Researcher: The target is the chemotaxis protein CheY from Thalassospira, and the binder is an antibody Fv.
Target sequence: MVSIIDDDESVRSATASLLRSLGYNVRTFSEARSFLDHPERDDTTCIITDIQMPSMTGLELQQVLLAEHSQIPMIFVTGFPNEQSEKVVRRNGAKGFFAKPFQAQELIDCLEDILSRSD
Starting heavy and light chains, each numbered sequentially: VH: EVQLVESGGGLVKPGGSLRLSCAASGFTFSDSWMNWVRQAPGKGLEWVGRIDIKSEGSPTDYAAPVKGRFTISRDDSKNTLYLQMNSLKSEDTAVYYCTTLLYDVGSGKAQQYWGQGTLVTVSS VL: QSVLTQPPSVSGAPGQRVTISCTGSSSNLGDGYLVYWYQQLPGTAPKLIIYGNNRRASGVPDRFSASKSGPSASLAITGLQAEDEADYYCQSLDWLSPEHTVFGTGTKVTVL

Predicted complex (target, then binder):
């Protein structure tokens, strides 16, 4: 299961459609708390999250998951790319960081590397 | 084993109606996009439409030649996909396939599954 | 509804490389689209060879490869074998607006 967290309905829907076009099972959330409180969140094999979200940012979500010792890989997307934000999330273990609008192939390649696809 | 089995094809006059079924097994049907694809005899493939998963409200999308005439629905309790075809035209004559793309975590690769197809003939 | 243009046929001797072009426009094949490739043997349902522009489907040998550049895509078959003789279709998918999904015109591959 790939979990997508983004408060922008258009981006959330588009990203889910992209991943489902590749055969992935996808669950979507409009806010980070909804993901954290989801009873089946542990079936998540990768998180794709926006950074700039109301209430809880993608960075704050990352910090919560780190404090819980979560091993779930995270990919970050943002409409406001920032070298400092990228450095922080990557130092905390992020597997990808992409500016919106992102190139579909770059996200696909990153996700497949994370899920340990064999050739 | 993933299986898709279409049924309900046959001969129908122009302007008539027909309902196709696609029985699914061997995967979690409720989590999968489902598509209809058709192929006229001796011709190429043509996408007909798609239905999304129930948790997204099962929205549907259709190719322009069939929009307004065809309706895709699903019954997740019966693992069955449907295609209701109304106002049929001779150009709708084709083998109709249901199909889905499934990611296999074990192999790290996707595979697309197709039924055997069901023939719809629209002729006066 | 627009279609993607493929050559009607290509041929090669066993062991050779053949390529199949798939040409569209920015409105049906480009940055907003994913490309899929299908093999269809006579009298059978199609089989997925390539998904997501360049990813081989499960069970597909590595002598099949694909690429996409601008409004064009290409399938390559190296080490051509008799079993590769089939019809091949490209498909473009607009994951934002699925109603723009189209197949190519099809290419018959003949093994000499």
């Amino acid at each position: 299961m790939v979990s997508i967290i983004d408060d922008d309905e258009s981006v959330r829907s588009a990203t889910a459609s992209l991943l489902r076009s590749l055969g992935y099972n996808v669950r979507t959330f409009s806010e980070a708390r909804s993901f954290l409180d989801h009873p089946e969140r542990d079936d998540t094999t990768c998180i794709i999250t926006d950074i700039q979200m109301p209430s809880m940012t993608g960075l704050e979500l990352q910090q919560v998951l780190l404090a819980e010792h979560s091993q779930i890989p995270m990919i970050f997307v943002t409409g406001f790319p920032n070298e400092q934000s990228e450095k922080v999330v990557r130092r905390n273990g992020a597997k990808g960081f992409f500016a919106k609008p992102f190139q579909a192939q770059e996200l696909i390649d990153c996700l497949e590397d994370i899920l340990s696809r064999s050739d | 084993e993933v299986q898709l089995v279409e049924s309900g094809g046959g001969l129908v006059k122009p302007g008539g109606s027909l309902r196709l079924s696609c029985a699914a097994s061997g995967f979690t049907f409720s989590d999968s996009w489902m598509n209809w694809v058709r192929q006229a005899p001796g011709k190429g493939l043509e996408w007909v439409g798609r239905i999304d998963i129930k948790s997204e409200g099962s929205p549907t999308d259709y190719a322009a030649p069939v929009k307004g005439r065809f309706t895709i629905s699903r019954d997740d309790s019966k693992n069955t996909l449907y295609l209701q075809m109304n106002s049929l035209k001779s150009e709708d004559t084709a083998v109709y396939y249901c199909t889905t793309l499934l990611y296999d975590v074990g192999s790290g690769k996707a595979q697309q599954y197709w039924g055997q197809g069901t023939l719809v003939t629209v002729s006066s | 509804q627009s279609v993607l243009t493929q050559p009607p046929s290509v041929s090669g001797a066993p062991g050779q490389r053949v390529t199949i072009s798939c040409t569209g426009s920015s409105s049906n094949l480009g940055d907003g689209y994913l490309v899929y490739w299908y093999q269809q043997l006579p009298g059978t349902a199609p089989k997925l060879i390539i998904y997501g522009n360049n990813r081989r489907a499960s069970g597909v040998p590595d002598r099949f490869s694909a690429s996409k550049s601008g409004p064009s895509a290409s399938l390559a078959i190296t080490g051509l074998q008799a079993e590769d003789e089939a019809d091949y279709y490209c498909q473009s998918l607009d994951w934002l607006s699925p109603e723009h999904t189209v197949f190519g015109t099809g290419t018959k591959v003949t093994v000499l």
Structures and binding effects alike are computed predictions here, not measurements.

Researcher: The starting design is the first baseline. Heavy-chain Leu101, in CDR-H3, packs against the target's Leu22 and Gly23. Is this binder improved by methionine in place of Leu101?

Modeller: It appears not; predicted binding worsens. Met101 still rests on Leu22 and Gly23, while light-chain Trp95 shifts its packing from the target's Ser17 to Ala14. Those contacts don't really explain the drop. Leu101 stays.

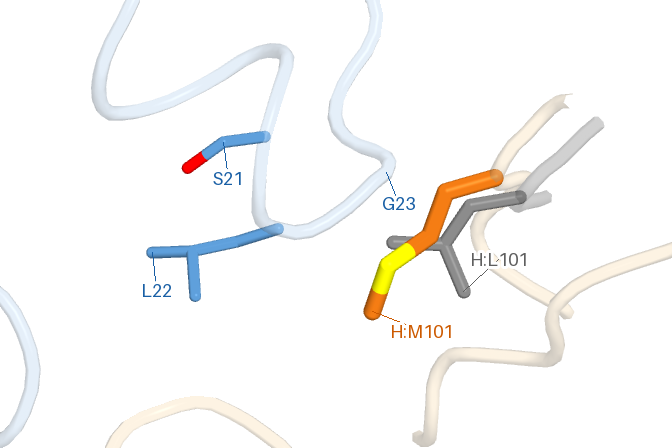
Methionine in place of heavy-chain Leu101, with the old side chain gray, the new one orange and the target's Ser21, Leu22 and Gly23 blue. Here and below, any dashes link polar atoms that lie close in one sampled model; some don't hold up in repeat predictions, and the text doesn't count them.

Researcher: Next, heavy-chain Lys109, also in CDR-H3, which has no lasting contact with the target. Could you give me your verdict on arginine in place of Lys109: a help, a hindrance, or neither?

Modeller: Neither, really, by the prediction. Arg109 finds no lasting contact either, and it carries the same positive charge, so a flat result is unsurprising. The baseline keeps Lys109.

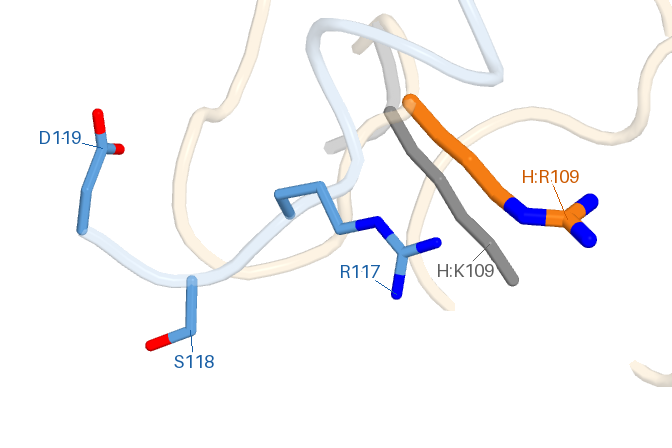
Arginine in place of heavy-chain Lys109, near the target's Arg117, Ser118 and Asp119.

Researcher: Heavy-chain Tyr103, in CDR-H3, packs on the target's Tyr24, and its backbone hydrogen-bonds with the backbone of Gly23. Does tryptophan in place of Tyr103 make this binder stickier?

Modeller: No, about equally sticky, as predicted. Trp103 keeps both contacts and also reaches the target's Glu112, to which light-chain Tyr51 now hydrogen-bonds. One large aromatic ring probably does the job of the other here. The mutation isn't carried forward.

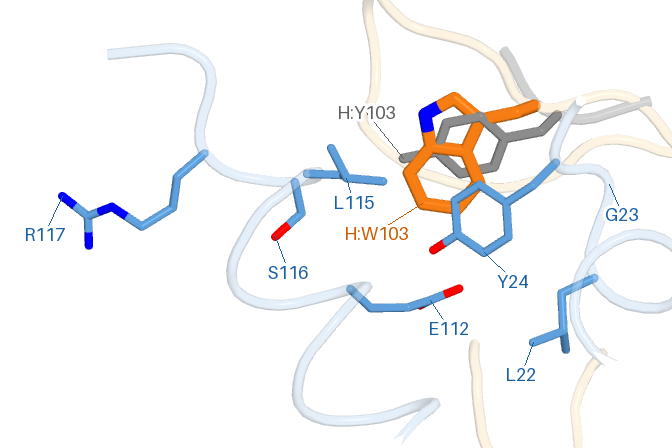
Tryptophan in place of heavy-chain Tyr103, with the target's Gly23, Tyr24 and Glu112 among the residues drawn.

Researcher: This round pairs two mutations: valine in place of that same heavy-chain Tyr103, and aspartate in place of light-chain Tyr36. Tyr36 is in CDR-L1, and its side chain hydrogen-bonds to the backbone of the target's Ser21. Is the binder improved?

Modeller: It appears not; predicted binding worsens greatly. The model can't place either new side chain reliably, so their contacts are unknown. Both mutations swap a large aromatic residue for a smaller one, which may be the cost, but the round can't divide the blame. The baseline stands.

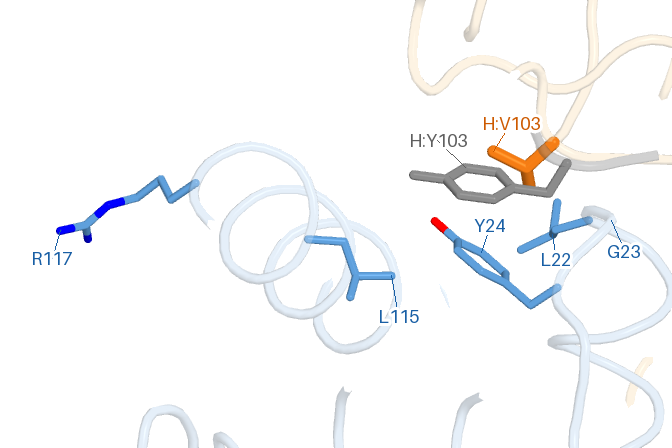
Valine in place of heavy-chain Tyr103, near the target's Leu22, Gly23 and Tyr24.

Researcher: Now proline in place of light-chain Tyr36, together with phenylalanine in place of light-chain Tyr51, a framework residue that packs on the target's Leu22. A help, a hindrance, or neither?

Modeller: A hindrance, and a large one by the prediction. Neither new side chain settles into a trustworthy position. Proline's side chain can't form the hydrogen bond Tyr36 made to Ser21, a likely part of the loss, though the Tyr51 mutation could contribute too. Both tyrosines stay.

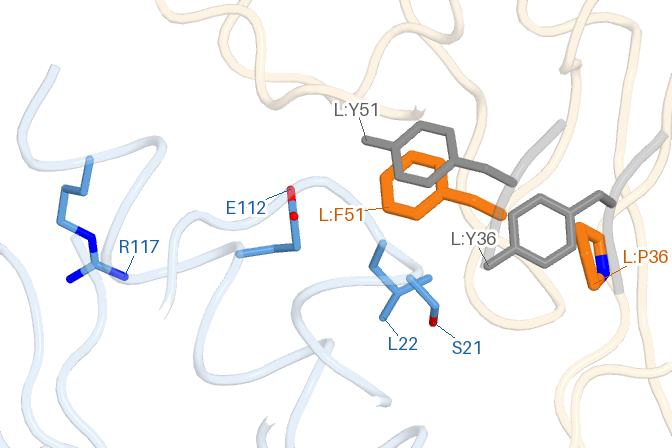
Proline in place of light-chain Tyr36 and phenylalanine in place of light-chain Tyr51, near the target's Ser21 and Leu22.

Researcher: Light-chain Trp95, in CDR-L3, packs on the target's Ser17, Leu18 and Ala104. Does histidine in place of Trp95 make the binder stickier?

Modeller: No, less sticky, according to the prediction. His95 has no dependable position in the model. Histidine is smaller and more polar than tryptophan, so it probably covers this largely nonpolar patch less well. Trp95 stays.

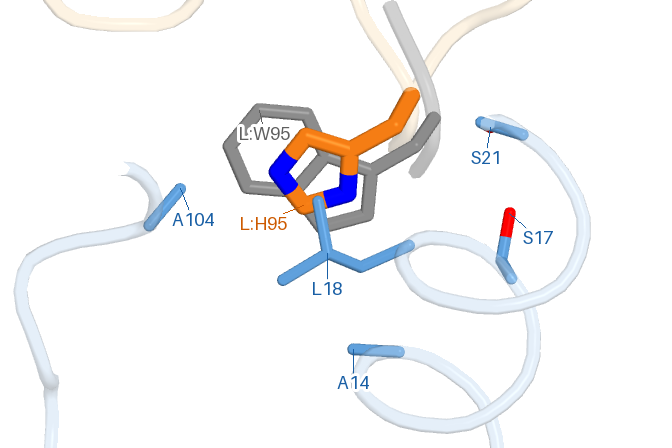
Histidine in place of light-chain Trp95, with the target's Ser17, Leu18 and Ala104 among the residues drawn.

Researcher: Another pair: asparagine in place of heavy-chain Lys109, which still touches nothing steadily, and asparagine in place of light-chain Tyr36, with its hydrogen bond to the Ser21 backbone. Is this binder improved?

Modeller: It appears not; predicted binding is far worse. Neither asparagine is placed with confidence. Since Lys109 had no lasting contact to lose, suspicion falls on Tyr36, whose ring asparagine lacks, but the pair doesn't prove it. Neither mutation is kept.

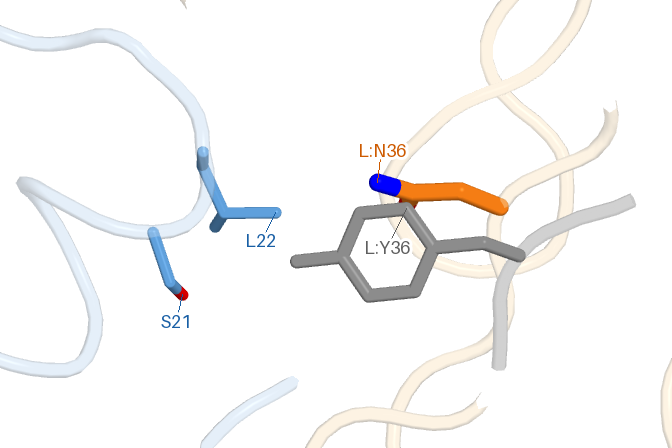
Asparagine in place of light-chain Tyr36, near the target's Ser21 and Leu22.

Researcher: Heavy-chain Ala110, in CDR-H3, only grazes the target's Leu22. What is your verdict on serine in place of Ala110?

Modeller: A help, by the prediction. The Ser110 side chain hydrogen-bonds to the backbone of Leu22, something alanine's can't do, and that probably accounts for the gain. It comes even though light-chain Arg55, in CDR-L2, loses its salt bridge with the target's Asp109. Ser110 joins the baseline.

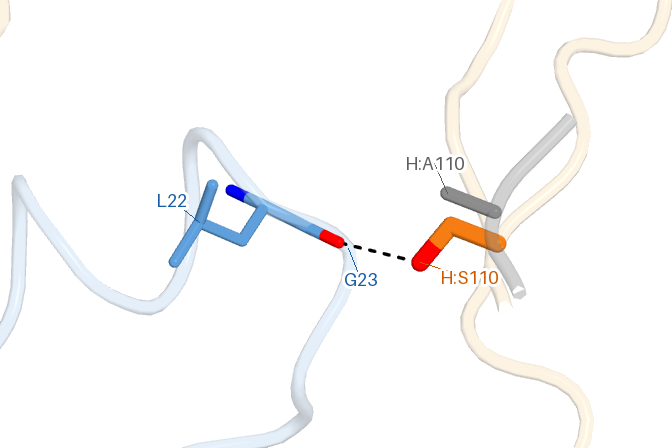
Serine in place of heavy-chain Ala110, near the target's Leu22 and Gly23.

Researcher: Back to heavy-chain Leu101, on the target's Leu22 and Gly23. Does histidine in place of Leu101 make the binder stickier?

Modeller: No, much less sticky, as predicted. Yet His101 keeps the packing and adds a hydrogen bond to the Ser21 backbone, and light-chain Arg55 regains its salt bridge with Asp109. The contacts alone would suggest otherwise; a polar ring may simply sit poorly against Leu22. Leu101 remains.

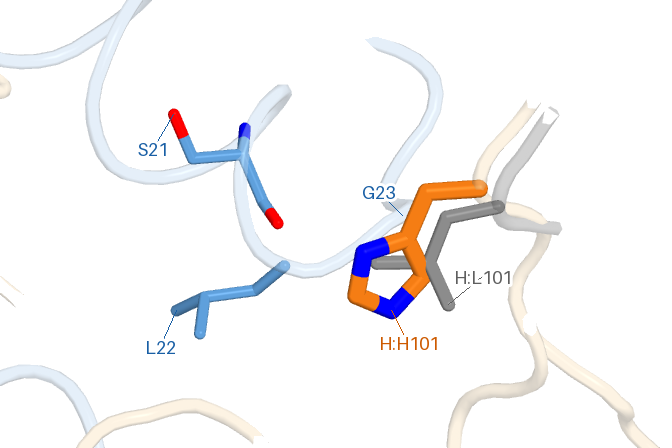
Histidine in place of heavy-chain Leu101, near the target's Ser21, Leu22 and Gly23.

Researcher: Two light-chain mutations now: glutamine in place of Leu34, a CDR-L1 residue that packs on the target's Leu18, and tyrosine in place of Gly52, a CDR-L2 residue that brushes Leu22 and Gln105. Is the binder improved?

Modeller: It appears not; predicted binding worsens greatly. The model is unsure where both side chains go. Glutamine is a polar replacement beside a greasy leucine, and tyrosine adds bulk where there was no side chain. Either could hurt, and the round doesn't separate them. The baseline is unchanged.

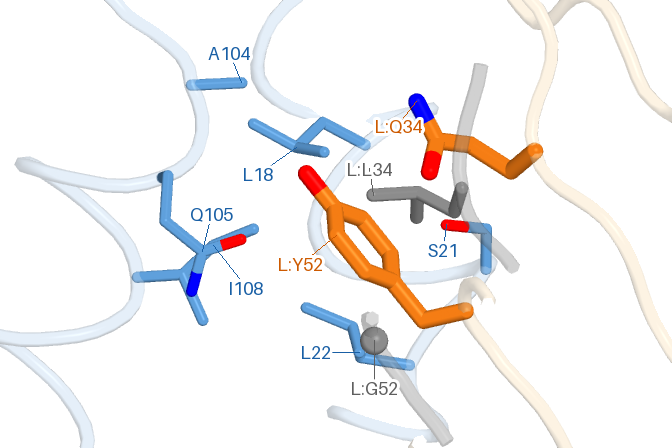
Glutamine in place of light-chain Leu34 and tyrosine in place of light-chain Gly52, with the target's Leu18, Leu22 and Gln105 among the residues drawn.

Researcher: Next come lysine in place of heavy-chain Ser32, a CDR-H1 residue without lasting contact, and valine in place of heavy-chain Ile53, a CDR-H2 residue packed on the target's Arg20. A help, a hindrance, or neither?

Modeller: A help, the prediction says. Lys32 hydrogen-bonds to the backbone of Gly23 and to Asn25, while Val53 still packs on Arg20. The new hydrogen bonds are the likelier source, though the mutations weren't tried apart. Elsewhere, light-chain Arg55 again pairs with Asp109, Trp95 adds Ala14, and Leu93 lets go of Ser21. Both mutations enter the baseline.

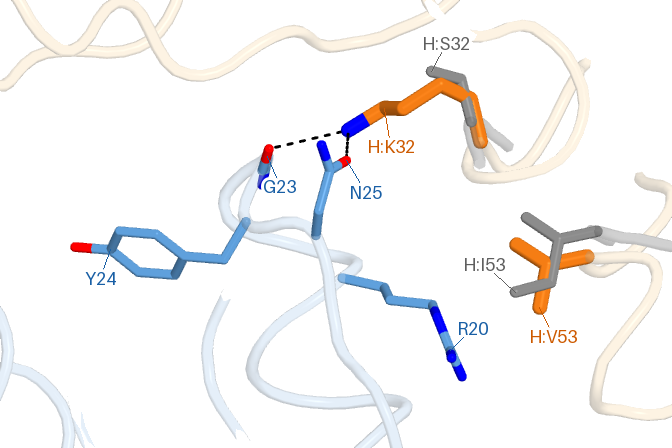
Lysine in place of heavy-chain Ser32 and valine in place of heavy-chain Ile53, near the target's Arg20, Gly23 and Asn25.

Researcher: Now aspartate in place of heavy-chain Glu56, a CDR-H2 residue in a salt bridge with the target's Arg20, plus glycine in place of light-chain Arg55. Arg55 packs on Ile108 and Glu112 and forms salt bridges with Asp109 and Glu112. Does this pair make the binder stickier?

Modeller: No, less sticky, by the prediction. Asp56 keeps the salt bridge with Arg20, but Gly55 has no side chain and holds nothing steadily. Losing Arg55's positive charge opposite two acidic residues is the probable cost, although Asp56 isn't cleared. Both old residues stay.

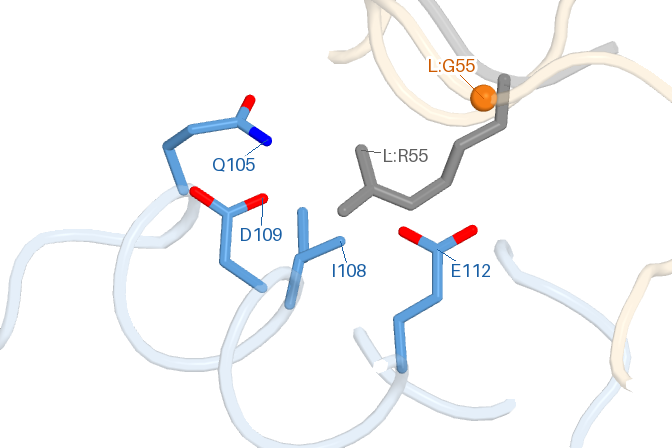
Glycine in place of light-chain Arg55, near the target's Ile108, Asp109 and Glu112.

Researcher: Heavy-chain Trp33, in CDR-H1, packs on the target's Ser17, Arg20 and Ser21, and heavy-chain Ser55, in CDR-H2, just touches Arg20. Is the binder improved by glutamate in place of Trp33 together with alanine in place of Ser55?

Modeller: It appears not; binding is predicted to worsen. Neither new residue makes a lasting contact, even with Arg20's positive charge near Glu33. Losing the broad tryptophan surface probably matters most, but the two changes came together. The baseline holds.

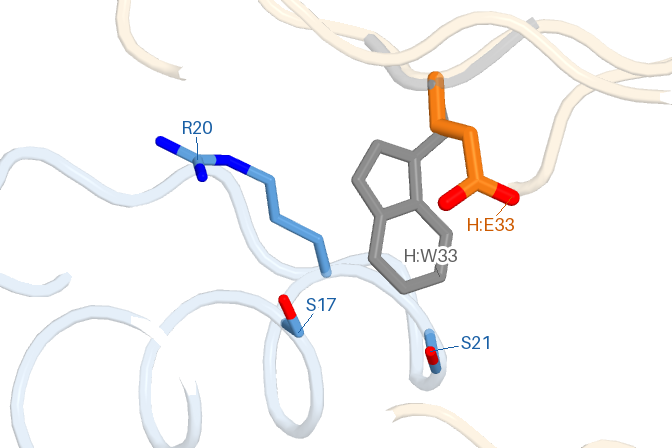
Glutamate in place of heavy-chain Trp33, near the target's Ser17, Arg20 and Ser21.

Researcher: What about asparagine in place of light-chain Arg55, with its salt bridges to Asp109 and Glu112, and methionine in place of light-chain Trp95, now packed on Ala14, Ser17 and Leu18?

Modeller: A hindrance, and a large one in the prediction. Asn55 still packs on Glu112 but, being uncharged, forms no salt bridge. Met95 covers Leu18 and Ala104 but not Ala14 or Ser17, and light-chain Leu96 also leaves Ala14. Lost charge and lost aromatic surface may both count. Neither mutation is kept.

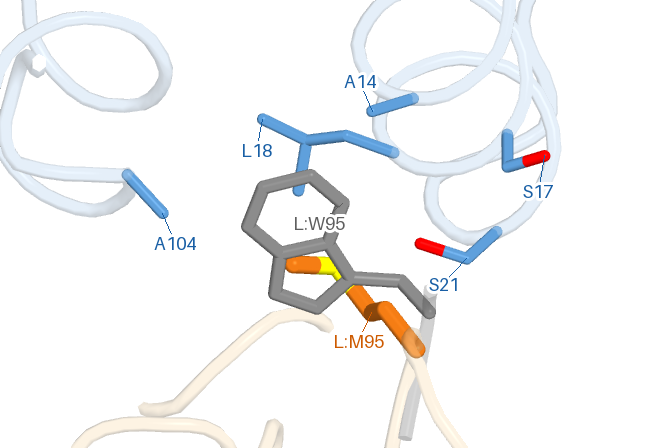
Methionine in place of light-chain Trp95, with the target's Ala14, Ser17, Leu18 and Ala104 among the residues drawn.

Researcher: Two CDR-H3 neighbours, neither in steady contact with the target: histidine in place of heavy-chain Gly108 and arginine in place of heavy-chain Lys109. Does the pair make the binder stickier?

Modeller: Yes, stickier, as predicted. His108 hydrogen-bonds to the backbone of the target's Leu115 and packs on Ser116, Arg109 forms a salt bridge with Glu112, and light-chain Leu93 packs on Ser21 again. The new polar and charged contacts plausibly explain the gain. Arginine alone was neutral in an earlier baseline, so it may need His108 or the other changes. Both mutations are carried forward.

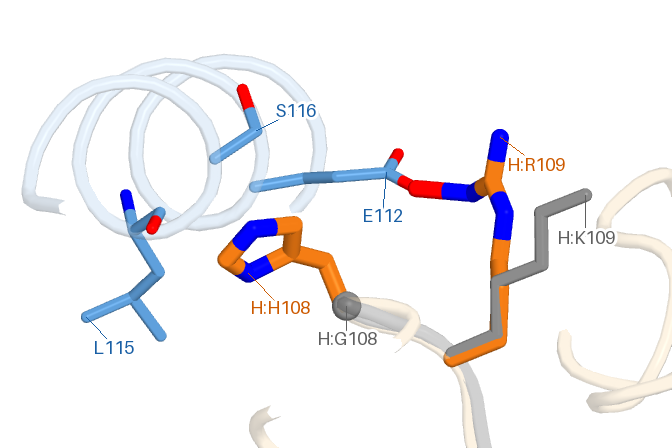
Histidine in place of heavy-chain Gly108 and arginine in place of heavy-chain Lys109, near the target's Glu112, Leu115 and Ser116.

Researcher: Which design ends up best?

Modeller: This last baseline, with heavy-chain Lys32, Val53, His108, Arg109 and Ser110. It is predicted to bind far better than the start, with moderate confidence in the modelled interface.
Best design, heavy and light chains: VH: EVQLVESGGGLVKPGGSLRLSCAASGFTFSDKWMNWVRQAPGKGLEWVGRIDVKSEGSPTDYAAPVKGRFTISRDDSKNTLYLQMNSLKSEDTAVYYCTTLLYDVGSHRSQQYWGQGTLVTVSS VL: QSVLTQPPSVSGAPGQRVTISCTGSSSNLGDGYLVYWYQQLPGTAPKLIIYGNNRRASGVPDRFSASKSGPSASLAITGLQAEDEADYYCQSLDWLSPEHTVFGTGTKVTVL

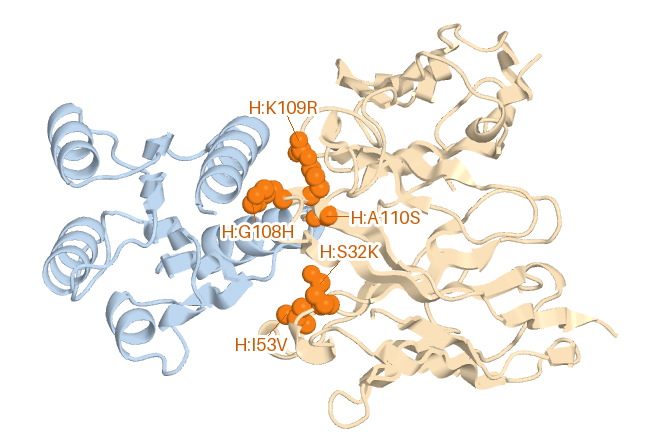
The whole final complex, with the target pale blue, the binder pale orange and the side chains that differ from the start shown as orange spheres.

Researcher: So what does this target want from a binder?

Modeller: The predictions favor broad, nonpolar side chains over the helix around Ala14, Leu18 and Ser21. Light-chain Trp95 is the clearest case, since histidine alone hurts there. Heavy-chain Trp33 looks similar, though it was tested only alongside another change. Heavy-chain Leu101 suits Leu22 better than methionine or histidine does, even when contacts survive.

Researcher: And the polar and charged positions?

Modeller: Arg20 calls for an acid, and heavy-chain Glu56 supplies it. Asp109 and Glu112 call for positive charge: light-chain Arg55 looks valuable, though both its replacements came with partners, and heavy-chain Arg109 helps at least in company. Exposed backbone at Leu22, Gly23 and Leu115 rewards side chains that can hydrogen-bond, such as heavy-chain Ser110, Lys32 and His108, with only Ser110 tested alone.

Researcher: What should be avoided?

Modeller: Replacing light-chain Tyr36: aspartate, proline and asparagine all accompany large predicted losses, though never alone. At heavy-chain 103, keep a large aromatic; tryptophan matches tyrosine, while valine was tried only in a losing pair. Be wary, too, of a polar residue at light-chain 34 or bulk at 52, which failed together. And don't just count contacts: histidine at heavy-chain 101 gained one and was still predicted to be far worse.